The target is a thioredoxin domain-containing protein from Gammaproteobacteria (the sequence may be just one domain of it).

Target: MNTQTKKRWGSWLIYIVLFIAVMLGANWWKTRDALSGNLSEFSGKLMNGSSFTIAAFSGKPVLFHFWATWCPICDLGMDTIESISHDYPVISVASWSKGQTEVKAYMLENQLTFPVMLDNSGELAQTFGLKGVPASFILSPTGEITFVETGYSTEPGLRLRLWISTLQD

Starting binder, a 66-residue minibinder: HHEDEAAAARRRFLRRLAATVAFALSLNRLLFPPPEEHAPGRYREILEEFVENFRYFLYAQFFDDD

A model of the two together, with the target as the first chain:
Amino acid sequence: MNTQTKKRWGSWLIYIVLFIAVMLGANWWKTRDALSGNLSEFSGKLMNGSSFTIAAFSGKPVLFHFWATWCPICDLGMDTIESISHDYPVISVASWSKGQTEVKAYMLENQLTFPVMLDNSGELAQTFGLKGVPASFILSPTGEITFVETGYSTEPGLRLRLWISTLQD
Amino acid sequence: HHEDEAAAARRRFLRRLAATVAFALSLNRLLFPPPEEHAPGRYREILEEFVENFRYFLYAQFFDDD
């Protein structure tokens, strides 16, 4: 046996650094085209038929969350999004999904109450510069996009960003 | 004897680098799947690729002895 084998555990730093660098680089590459700027004039129609304008949430940060019915990683985060929706305005977008019937069934089965926009074609997601789901845009109280998160996000992470966004106007 | 060990160590190092990159990229794709994965079977393929890459990564790091 080579004596270098017993030191393998102490030499793992290069593989850890490489792993982190690839993850960070891939995430950066995927978000480089994400929408930026102010969304206060953005408006849309929710699945329940009612309309909204981001300006109506003035004075509060907003979580704008993209997901899909077929996305298992999105499933893991739904309790977090529901929990946040009780404390902050949440608008969600069901992108690349099978349509209203499937999205309504998903929400009912999982006992989710946050508002949903339908984006079956993914056109809205593409306008926001997204290359996949899940993804979250956090808007400041004035409607400015302050954070963009792609992939799985933790509840403490999202709540911290929402809090920070409140301070940034 | 020493030349054999050096050649084996270089091969292991290169395999570990490749396995680490493949593992990271497949995990990234699993956690943020691209939009062309509209059918349920496509996400299962992404998951299977991740599992395969993770198993190979573990083998390359822990079980690939000379």
């Amino acid at each position: 046996m080579n004596t270098q084998t017993k030191k393998r555990w102490g030499s793992w730093l290069i593989y850890i650094v490489l792993f982190i660098a690839v993850m960070l680089g891939a995430n950066w590459w995927k978000t480089r085209d994400a929408l930026s700027g102010n969304l206060s004039e953005f408006s849309g129609k929710l699945m329940n038929g009612s309309s909204f304008t981001i300006a109506a949430f003035s004075g509060k940060p907003v979580l704008f969350h993209f997901w899909a019915t077929w996305c298992p990683i999105c499933d893991l985060g739904m309790d977090t999004i529901e929990s946040i929706s009780h404390d902050y305005p949440v608008i969600s977008v069901a992108s690349w999904s099978k349509g209203q019937t499937e999205v309504k069934a998903y929400m009912l089965e999982n006992q989710l109450t946050f508002p949903v926009m339908l984006d079956n074609s993914g056109e809205l997601a593409q306008t926001f510069g997204l290359k996949g789901v899940p993804a979250s845009f956090i808007l400041s109280p004035t409607g400015e996009i302050t954070f963009v998160e792609t992939g799985y996000s933790t509840e403490p992470g999202l709540r911290l960003r929402l809090w920070i966004s409140t301070l940034q106007d | 004897h020493h030349e054999d060990e050096a050649a084996a160590a270089r091969r292991r190092f290169l395999r570990r680098l490749a396995a680490t990159v493949a593992f990271a990229l497949s995990l990234n794709r699993l956690l943020f799947p691209p939009p062309e994965e509209h059918a349920p079977g496509r996400y299962r393929e992404i998951l299977e690729e991740f599992v395969e890459n993770f198993r190979y990564f573990l083998y390359a790091q822990f079980f690939d002895d000379d």

The structures here are models, and whether a replacement helps, hurts or does nothing for binding was also judged by computation, not measured in a lab.

**Mutant 1: P33L, Y43F**

The replacements are P33L, in the loop after the binder's first helix, and Y43F, in its second helix. This mutant is a better predicted binder than the starting design, so it becomes the baseline. P33 packs on target W70 alone; L33 reaches W70, C71 and I73, and its backbone hydrogen-bonds with the backbone of V133. At 43, the ring stays on target P72 and only the hydroxyl goes. Next door, binder L31 gains packing and a backbone hydrogen bond with Y152. A likely reason is that leucine offers this greasy patch more side chain than proline does, though the pair was tested together.

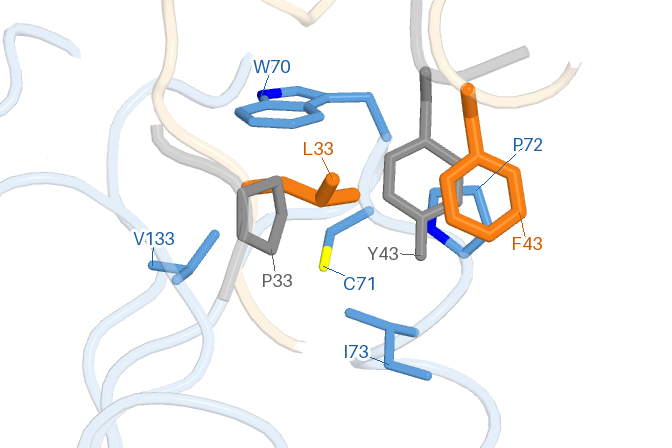
Close-up of P33L and Y43F with target residues W70, C71, P72, I73 and V133; the old side chains are gray, the new ones orange and the target's residues blue. Throughout, dashed lines are the polar contacts of just the one model drawn; the text counts only contacts that most of the models share.

**Mutant 2: L30K, F32D, L33R**

Three replacements sit around the end of helix 1: L30K in the helix, F32D and L33R in the loop. The mutant is expected to be a far weaker binder than the baseline, which stays in place. In the baseline, F32 lies against target K30, K131, G132, V133, T150 and G151, L33 covers W70, C71 and I73, and L30 only grazes I73. With all three replaced, the model finds no dependable way to dock the binder. Probably the charged groups are a poor trade for greasy contact, but the three can't be told apart.

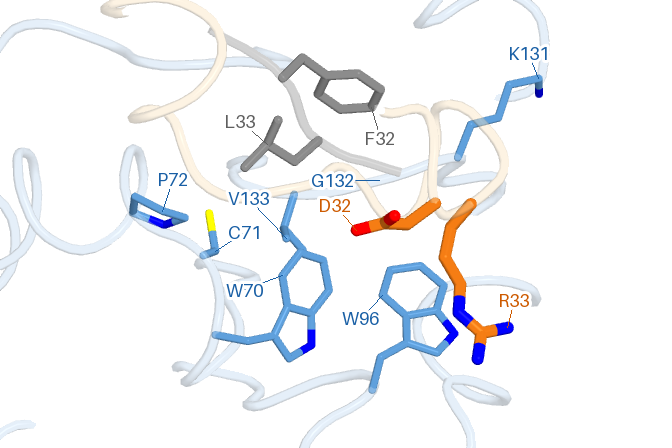
Close-up of F32D and L33R, with the mutant laid onto the earlier design's pose, near target W70, C71, P72, W96, K131, G132 and V133.

**Mutant 3: L31F, P35L**

Here L31F changes the last turn of helix 1 and P35L changes the loop beyond it. Against the baseline, this is a poorer predicted binder. That isn't obvious from the contacts: F31 keeps target I73 and Y152, along with the backbone hydrogen bond to Y152, while L35 goes from touching W96 alone to touching W70, W96, G132 and V133, with a new backbone hydrogen bond to K131. The visible losses are small, L27 from M23 and L33 from I73. More contacts don't guarantee a better prediction, and the contacts don't explain this one.

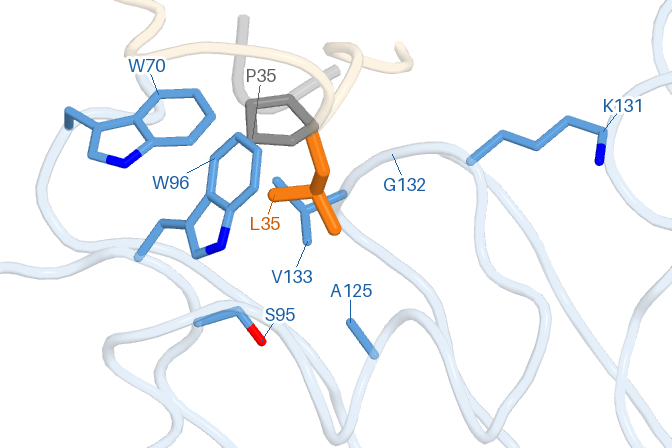
Close-up of P35L with target residues W70, S95, W96, A125, K131, G132 and V133.

**Mutant 4: L27F, L30Q**

Both replacements, L27F and L30Q, are in helix 1. The result is expected to be a weaker binder than the baseline. L27 packs on target M23; F27 keeps that contact and adds F19. Q30 brushes I73 just as L30 did. Meanwhile, A24 loses M23 and L33 loses I73. One plausible reading is that the larger ring at 27 crowds its neighbors, but the polar glutamine beside I73 could also contribute.

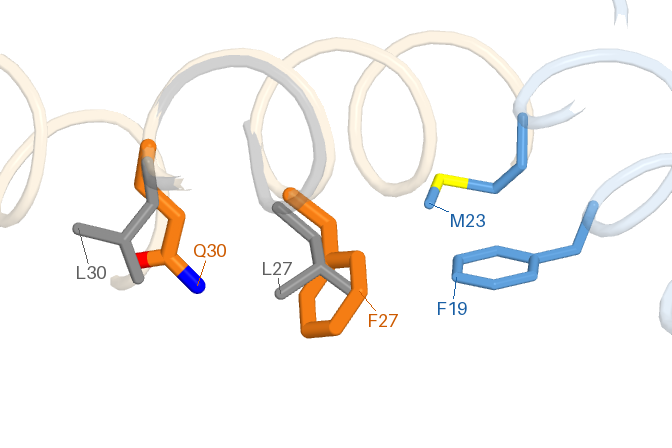
Close-up of L27F and L30Q with target residues F19 and M23.

**Mutant 5: R16Q, T20E, F23L**

R16Q, T20E and F23L all fall on the helix 1 face that meets the target's N-terminal helix. Together they make a far poorer predicted binder, and the baseline stands. Before the change, R16 packs on target Y15, T20 on Y15, L18 and F19, and F23 on F19. Afterward, the model has no trustworthy placement for the binder. The glutamate is a natural suspect, since it puts a negative charge among greasy and aromatic side chains, but F23L also removes a ring and nothing here separates the three.

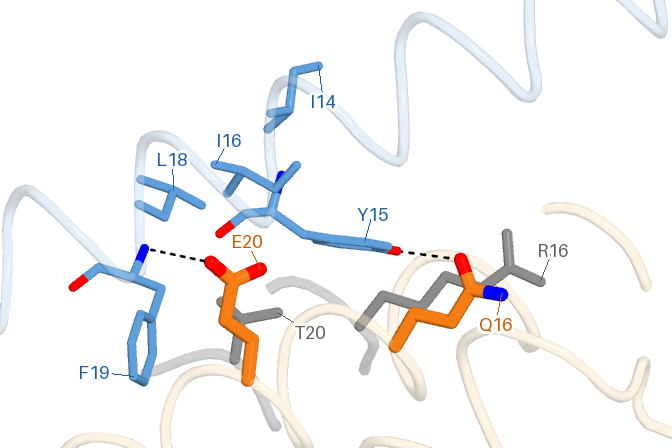
Close-up of T20E and R16Q with target residues I14, Y15, I16, L18 and F19.

**Mutant 6: L25R, H38F**

L25R is in the middle of helix 1, and H38F is in the loop before helix 2. The mutant is expected to be a much weaker binder than the baseline. L25 packs on target V22, whereas R25 hardly meets it. F38 stays on W70, as H38 did. The lost contact points toward L25R, where a long charged side chain replaces a greasy one beside a valine, but H38F came along with it and isn't cleared.

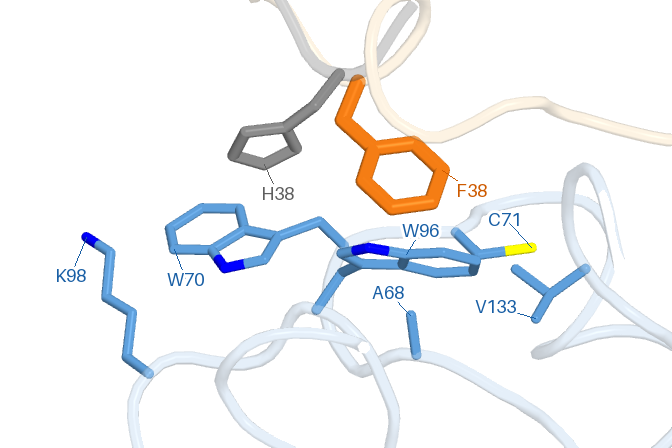
Close-up of H38F with target residues A68, W70, C71, W96, K98 and V133.

**Mutant 7: L17V, L31F, P34A**

L17V and L31F are in helix 1, and P34A is in the loop that follows. Predicted binding is about level with the baseline, which is kept. V17 still packs on target L18. F31 holds I73 and Y152 and keeps its backbone hydrogen bond. A34, like P34, only skims W70, K131 and G132. All three replacements are nonpolar for nonpolar, which probably explains the small effect. L31F was also in mutant 3, so it's tempting to blame P35L for that drop, but the surroundings differ and that isn't proof.

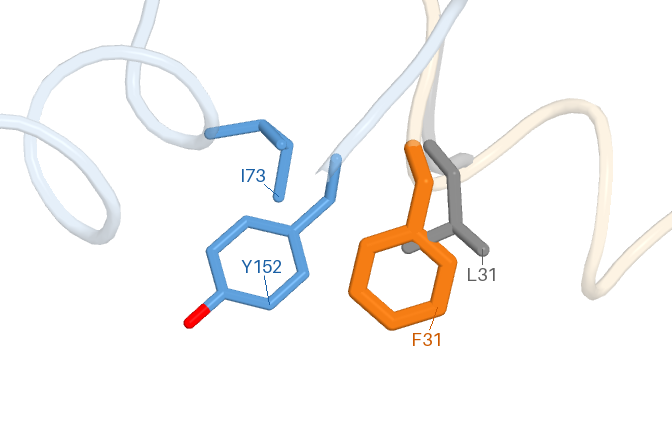
Close-up of L31F with target residues I73 and Y152.

**Mutant 8: L17Q, A24S, L33M**

L17Q and A24S are in helix 1, L33M in the loop. This one is a poorer predicted binder than the baseline. Q17 still sits on target L18. S24 keeps F19 and V22 but loses M23, and M33 keeps W70, C71 and the backbone bond to V133 but loses I73. Two of the replacements put polar groups against greasy target side chains, which may be the cost. How much each contributes is unknown.

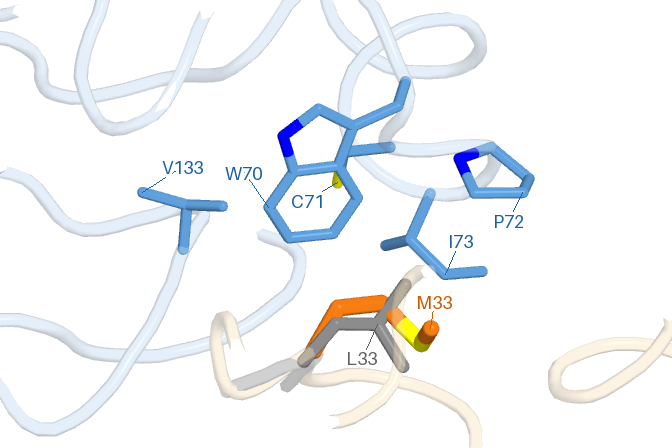
Close-up of L33M with target residues W70, C71, P72, I73 and V133.

**Mutant 9: R16F, L17R**

R16F and L17R are neighbors in helix 1, and the pair in effect moves the arginine along by one position. Compared with the baseline, the mutant is expected to be a far weaker binder. The contact partners don't change at all: residue 16 still packs on target Y15, and residue 17 on L18. What changes is the chemistry, and a positive charge set against L18 is the likeliest problem, although R16F could share the blame.

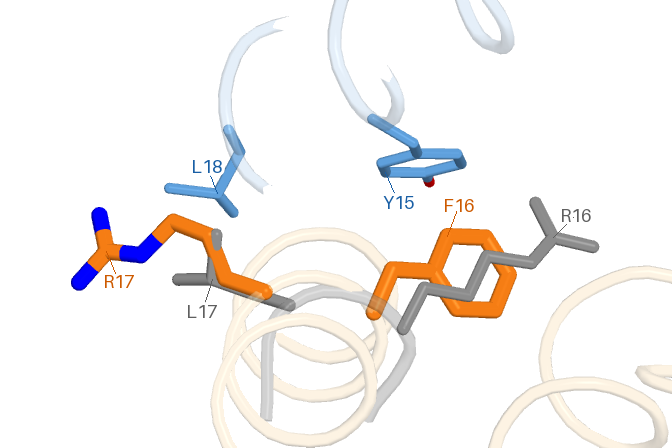
Close-up of L17R and R16F with target residues Y15 and L18.

**Mutant 10: L31I, L33Y, F43M**

The replacements are L31I at the end of helix 1, L33Y in the loop and F43M in helix 2. This is another poorer predicted binder than the baseline, despite several gains. I31 adds target G151, Y33 adds P72, and M43 adds W70, with the earlier contacts at all three positions kept. On the other side, A24 loses M23 and N28 loses a hydrogen bond to N27. Those losses may matter, but the contacts don't settle why the mutant drops.

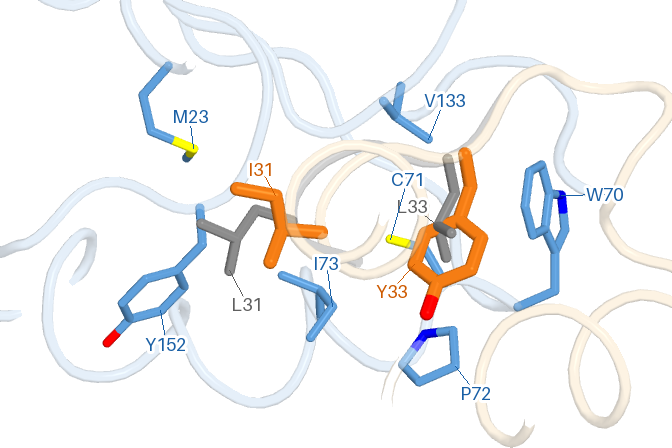
Close-up of L33Y and L31I with target residues M23, W70, C71, P72, I73, V133 and Y152.

**Mutant 11: L27I, L30W**

L27I and L30W are both in helix 1. Together they give a far poorer predicted binder, so the baseline remains. I27 keeps target M23 and adds F19, while W30 only grazes I73 and L76. Around them, N28 loses its packing on M23 and its hydrogen bond to N27, and L33 loses C71. Tryptophan is much larger than leucine and gains little contact here, so it may be disturbing the fit nearby. L27I can't be ruled out.

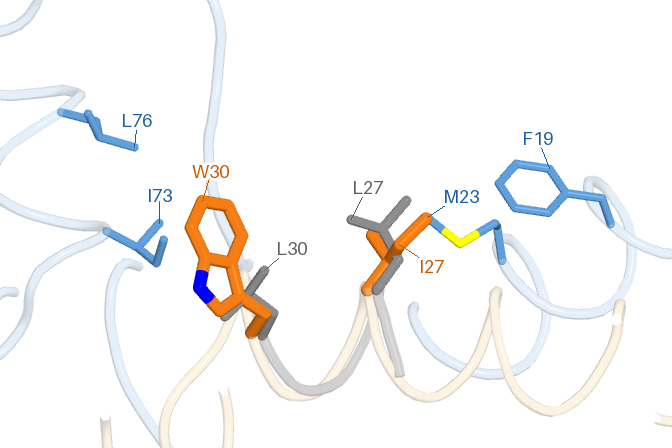
Close-up of L27I and L30W with target residues F19, M23, I73 and L76.

**Mutant 12: A24L, F32M, H38I**

A24L is in helix 1, while F32M and H38I are in the loop. The model expects a far weaker binder than the baseline and can't place this one on the target with any certainty. In the baseline, A24 fits against target F19, V22 and M23, F32 fills the site formed by K30, K131, G132, V133, T150 and G151, and H38 packs on W70. Added bulk at 24 and the missing ring at 32 are both reasonable suspects, and they can't be separated here.

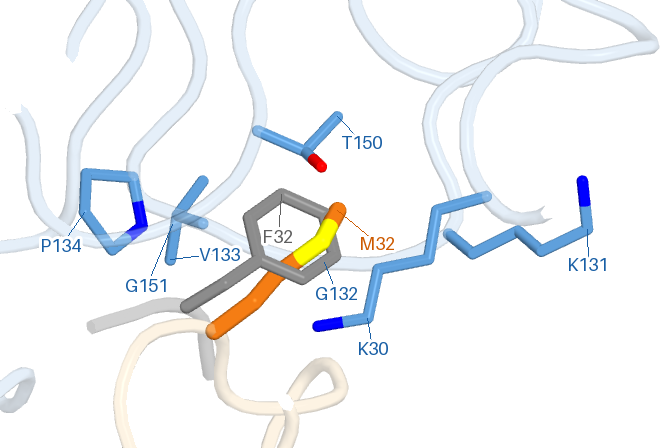
Close-up of F32M with target residues K30, K131, G132, V133, P134, T150 and G151.

**Mutant 13: P34T, E37D, Q61F**

P34T and E37D are in the loop, and Q61F is near the end of helix 2. This mutant is a better predicted binder than the baseline and takes its place. T34 skims target W70, K131 and G132 much as P34 did, and residue 37 has no steady contact with the target before or after. Q61 packs on Y15, while F61 packs on both Y15 and W12. F43 also picks up I73, as L33 lets go of it. An aromatic ring suits a site lined by a tyrosine and a tryptophan, so Q61F is the likeliest contributor, but it wasn't tested alone.

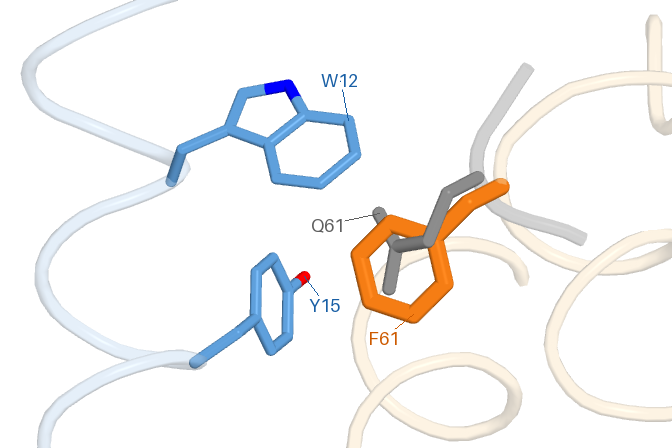
Close-up of Q61F with target residues W12 and Y15.

**Mutant 14: L17M, L30F, L33I**

L17M and L30F are in helix 1, with L33I in the loop. Measured against the new baseline, this is a poorer predicted binder. M17 keeps target L18 but loses Y15. F30 now packs properly on I73, and I33 holds W70 and C71, regains I73 and keeps the backbone bond to V133. With more gained than lost, the contacts don't account for the drop.

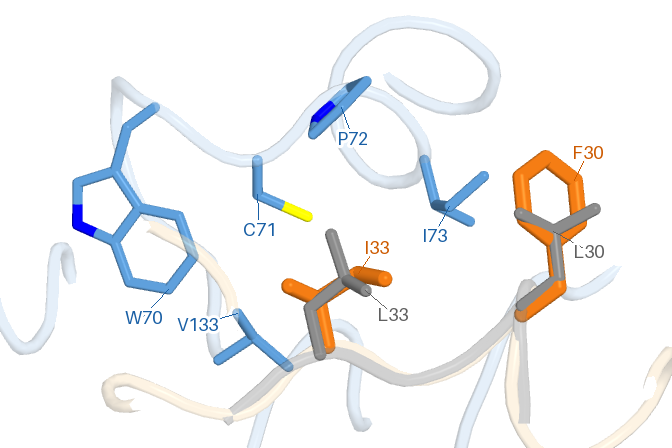
Close-up of L33I and L30F with target residues W70, C71, P72, I73 and V133.

**Mutant 15: L33P, T34S**

These two loop replacements, L33P and T34S, are side by side. The mutant is expected to be a much weaker binder than the baseline. P33 keeps target W70 and the backbone bond to V133 but loses C71. The larger change is next door, where L31 loses I73, Y152 and its backbone hydrogen bond. S34 skims the same residues as T34. Proline is smaller and more rigid than leucine, which may be why this stretch fits less well.

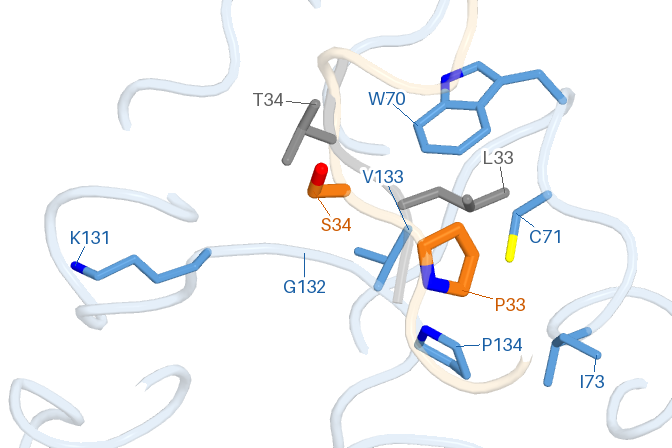
Close-up of L33P and T34S with target residues W70, C71, I73, K131, G132, V133 and P134.

**Mutant 16: A7E, V51E, F61L**

A7E is in helix 1, and V51E and F61L are in helix 2. Predicted binding is essentially unchanged, and the baseline is kept. Positions 7 and 51 have no steady contact with the target, with or without the glutamates. L61 packs on target W12 and Y15, just as F61 does. It seems that a large greasy side chain is enough at 61, ring or no ring.

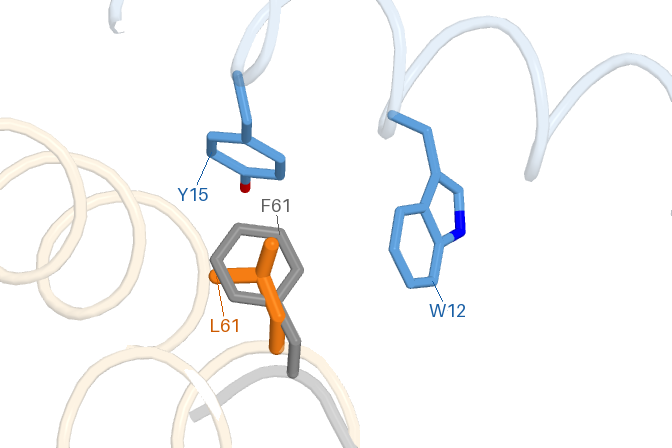
Close-up of F61L with target residues W12 and Y15.

**Mutant 17: H38L, F43V**

H38L is in the loop, F43V in helix 2. The mutant comes out as an equal of the baseline, which isn't replaced. L38 stays on target W70. V43 keeps P72 but gives up I73, and L33 picks I73 up. Both new side chains are greasy and face greasy or aromatic neighbors, which probably explains why little changes.

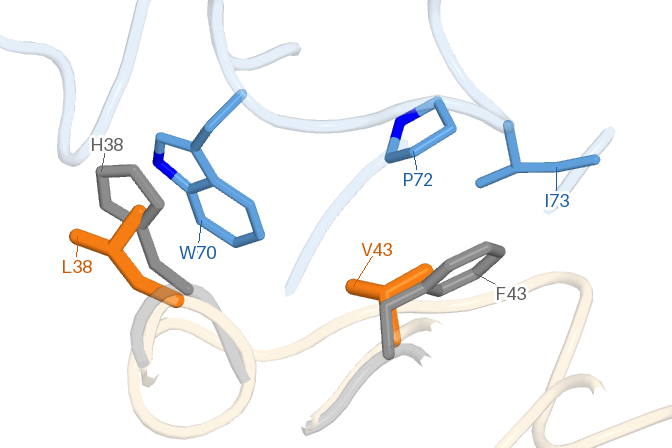
Close-up of F43V and H38L with target residues W70, P72 and I73.

**Mutant 18: A24I, F32W, L33V**

The replacements are A24I in helix 1 plus F32W and L33V in the loop. This is a far poorer predicted binder than the baseline. Contacts at the three positions mostly survive: I24 keeps target F19, V22 and M23, W32 loses only T150, and V33 adds packing on V133. The losses are farther up helix 1, where L17 drops Y15 and both T20 and F23 drop F19. Extra bulk at 24 or 32 may be shifting the helix, but the two aren't separated.

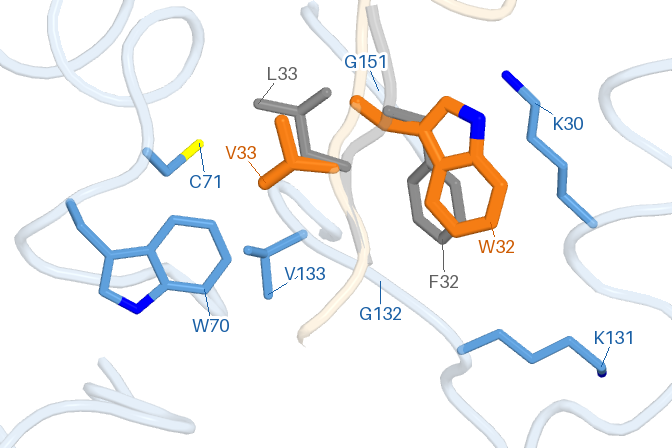
Close-up of F32W and L33V with target residues K30, W70, C71, K131, G132, V133 and G151.

**Mutant 19: R16L, L17S, L30F**

All three replacements, R16L, L17S and L30F, are in helix 1. Predicted binding matches the baseline, which again stays. L16 packs on target Y15 as R16 did. S17 is too short to do more than graze Y15 and L18, but F30 now packs on I73, and so does L33. The gains near I73 may offset the loss at 17.

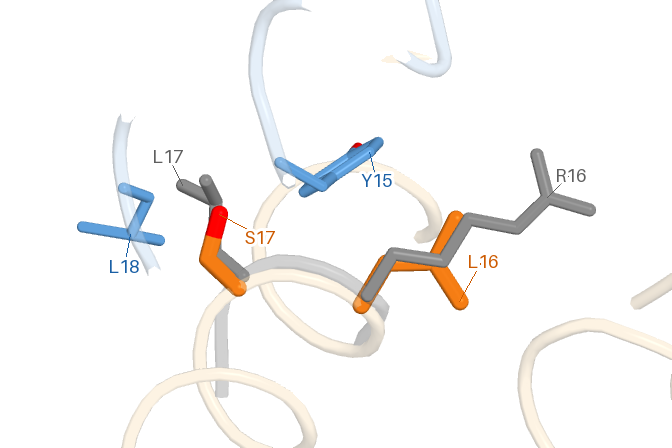
Close-up of L17S and R16L with target residues Y15 and L18.

**The best design, and what this target wants**

The best design is the baseline set by mutant 13. It carries P33L, Y43F, P34T, E37D and Q61F, and is a far better predicted binder than the starting design.

Final binder: HHEDEAAAARRRFLRRLAATVAFALSLNRLLFLTPEDHAPGRFREILEEFVENFRYFLYAFFFDDD

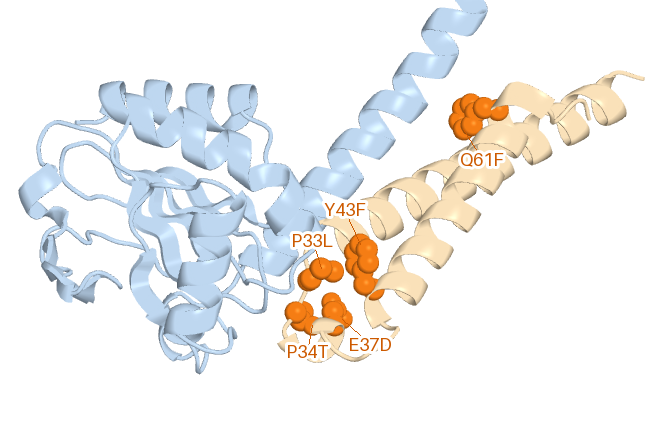
The whole final complex, with the target in pale blue, the binder in pale orange and the side chains that differ from the start as orange spheres.

The predictions favor a greasy helix 1 laid along the target's N-terminal helix, followed by a loop that fits closely between W70 and G151. Most replacements were tested in groups, so these lessons are tendencies.

The loop looks least forgiving. F32 sits among K30, K131, G132, V133, T150 and G151, and every mutant that replaces it (with D, M or W) is far poorer. Keep phenylalanine. At 33, leucine is favored: R, M, Y, I, P and V all appear only in poorer designs, even where the backbone bond to V133 survives. P35 is best left alone, since its one replacement, leucine, came with a drop.

On helix 1, keep residue 24 small, because S, L and I all appear in poorer mutants. Keep 25 greasy against V22, and avoid charge at 17 and 20, which face Y15, L18 and F19. Position 17 does accept valine or serine in some company. L27 is best kept, as both F and I came with losses. Position 30 tolerates phenylalanine in one mutant but not in another, and K, Q and W appear only in poorer ones.

On helix 2, position 61 wants a large greasy side chain, F or L, against W12 and Y15. Position 43 takes F or V against P72. In the loop before it, 38 accepts H or L against W70.

F13, V21, N28 and F62 also touch the target but were never varied, so their contacts are a reason for caution, not evidence that they're essential.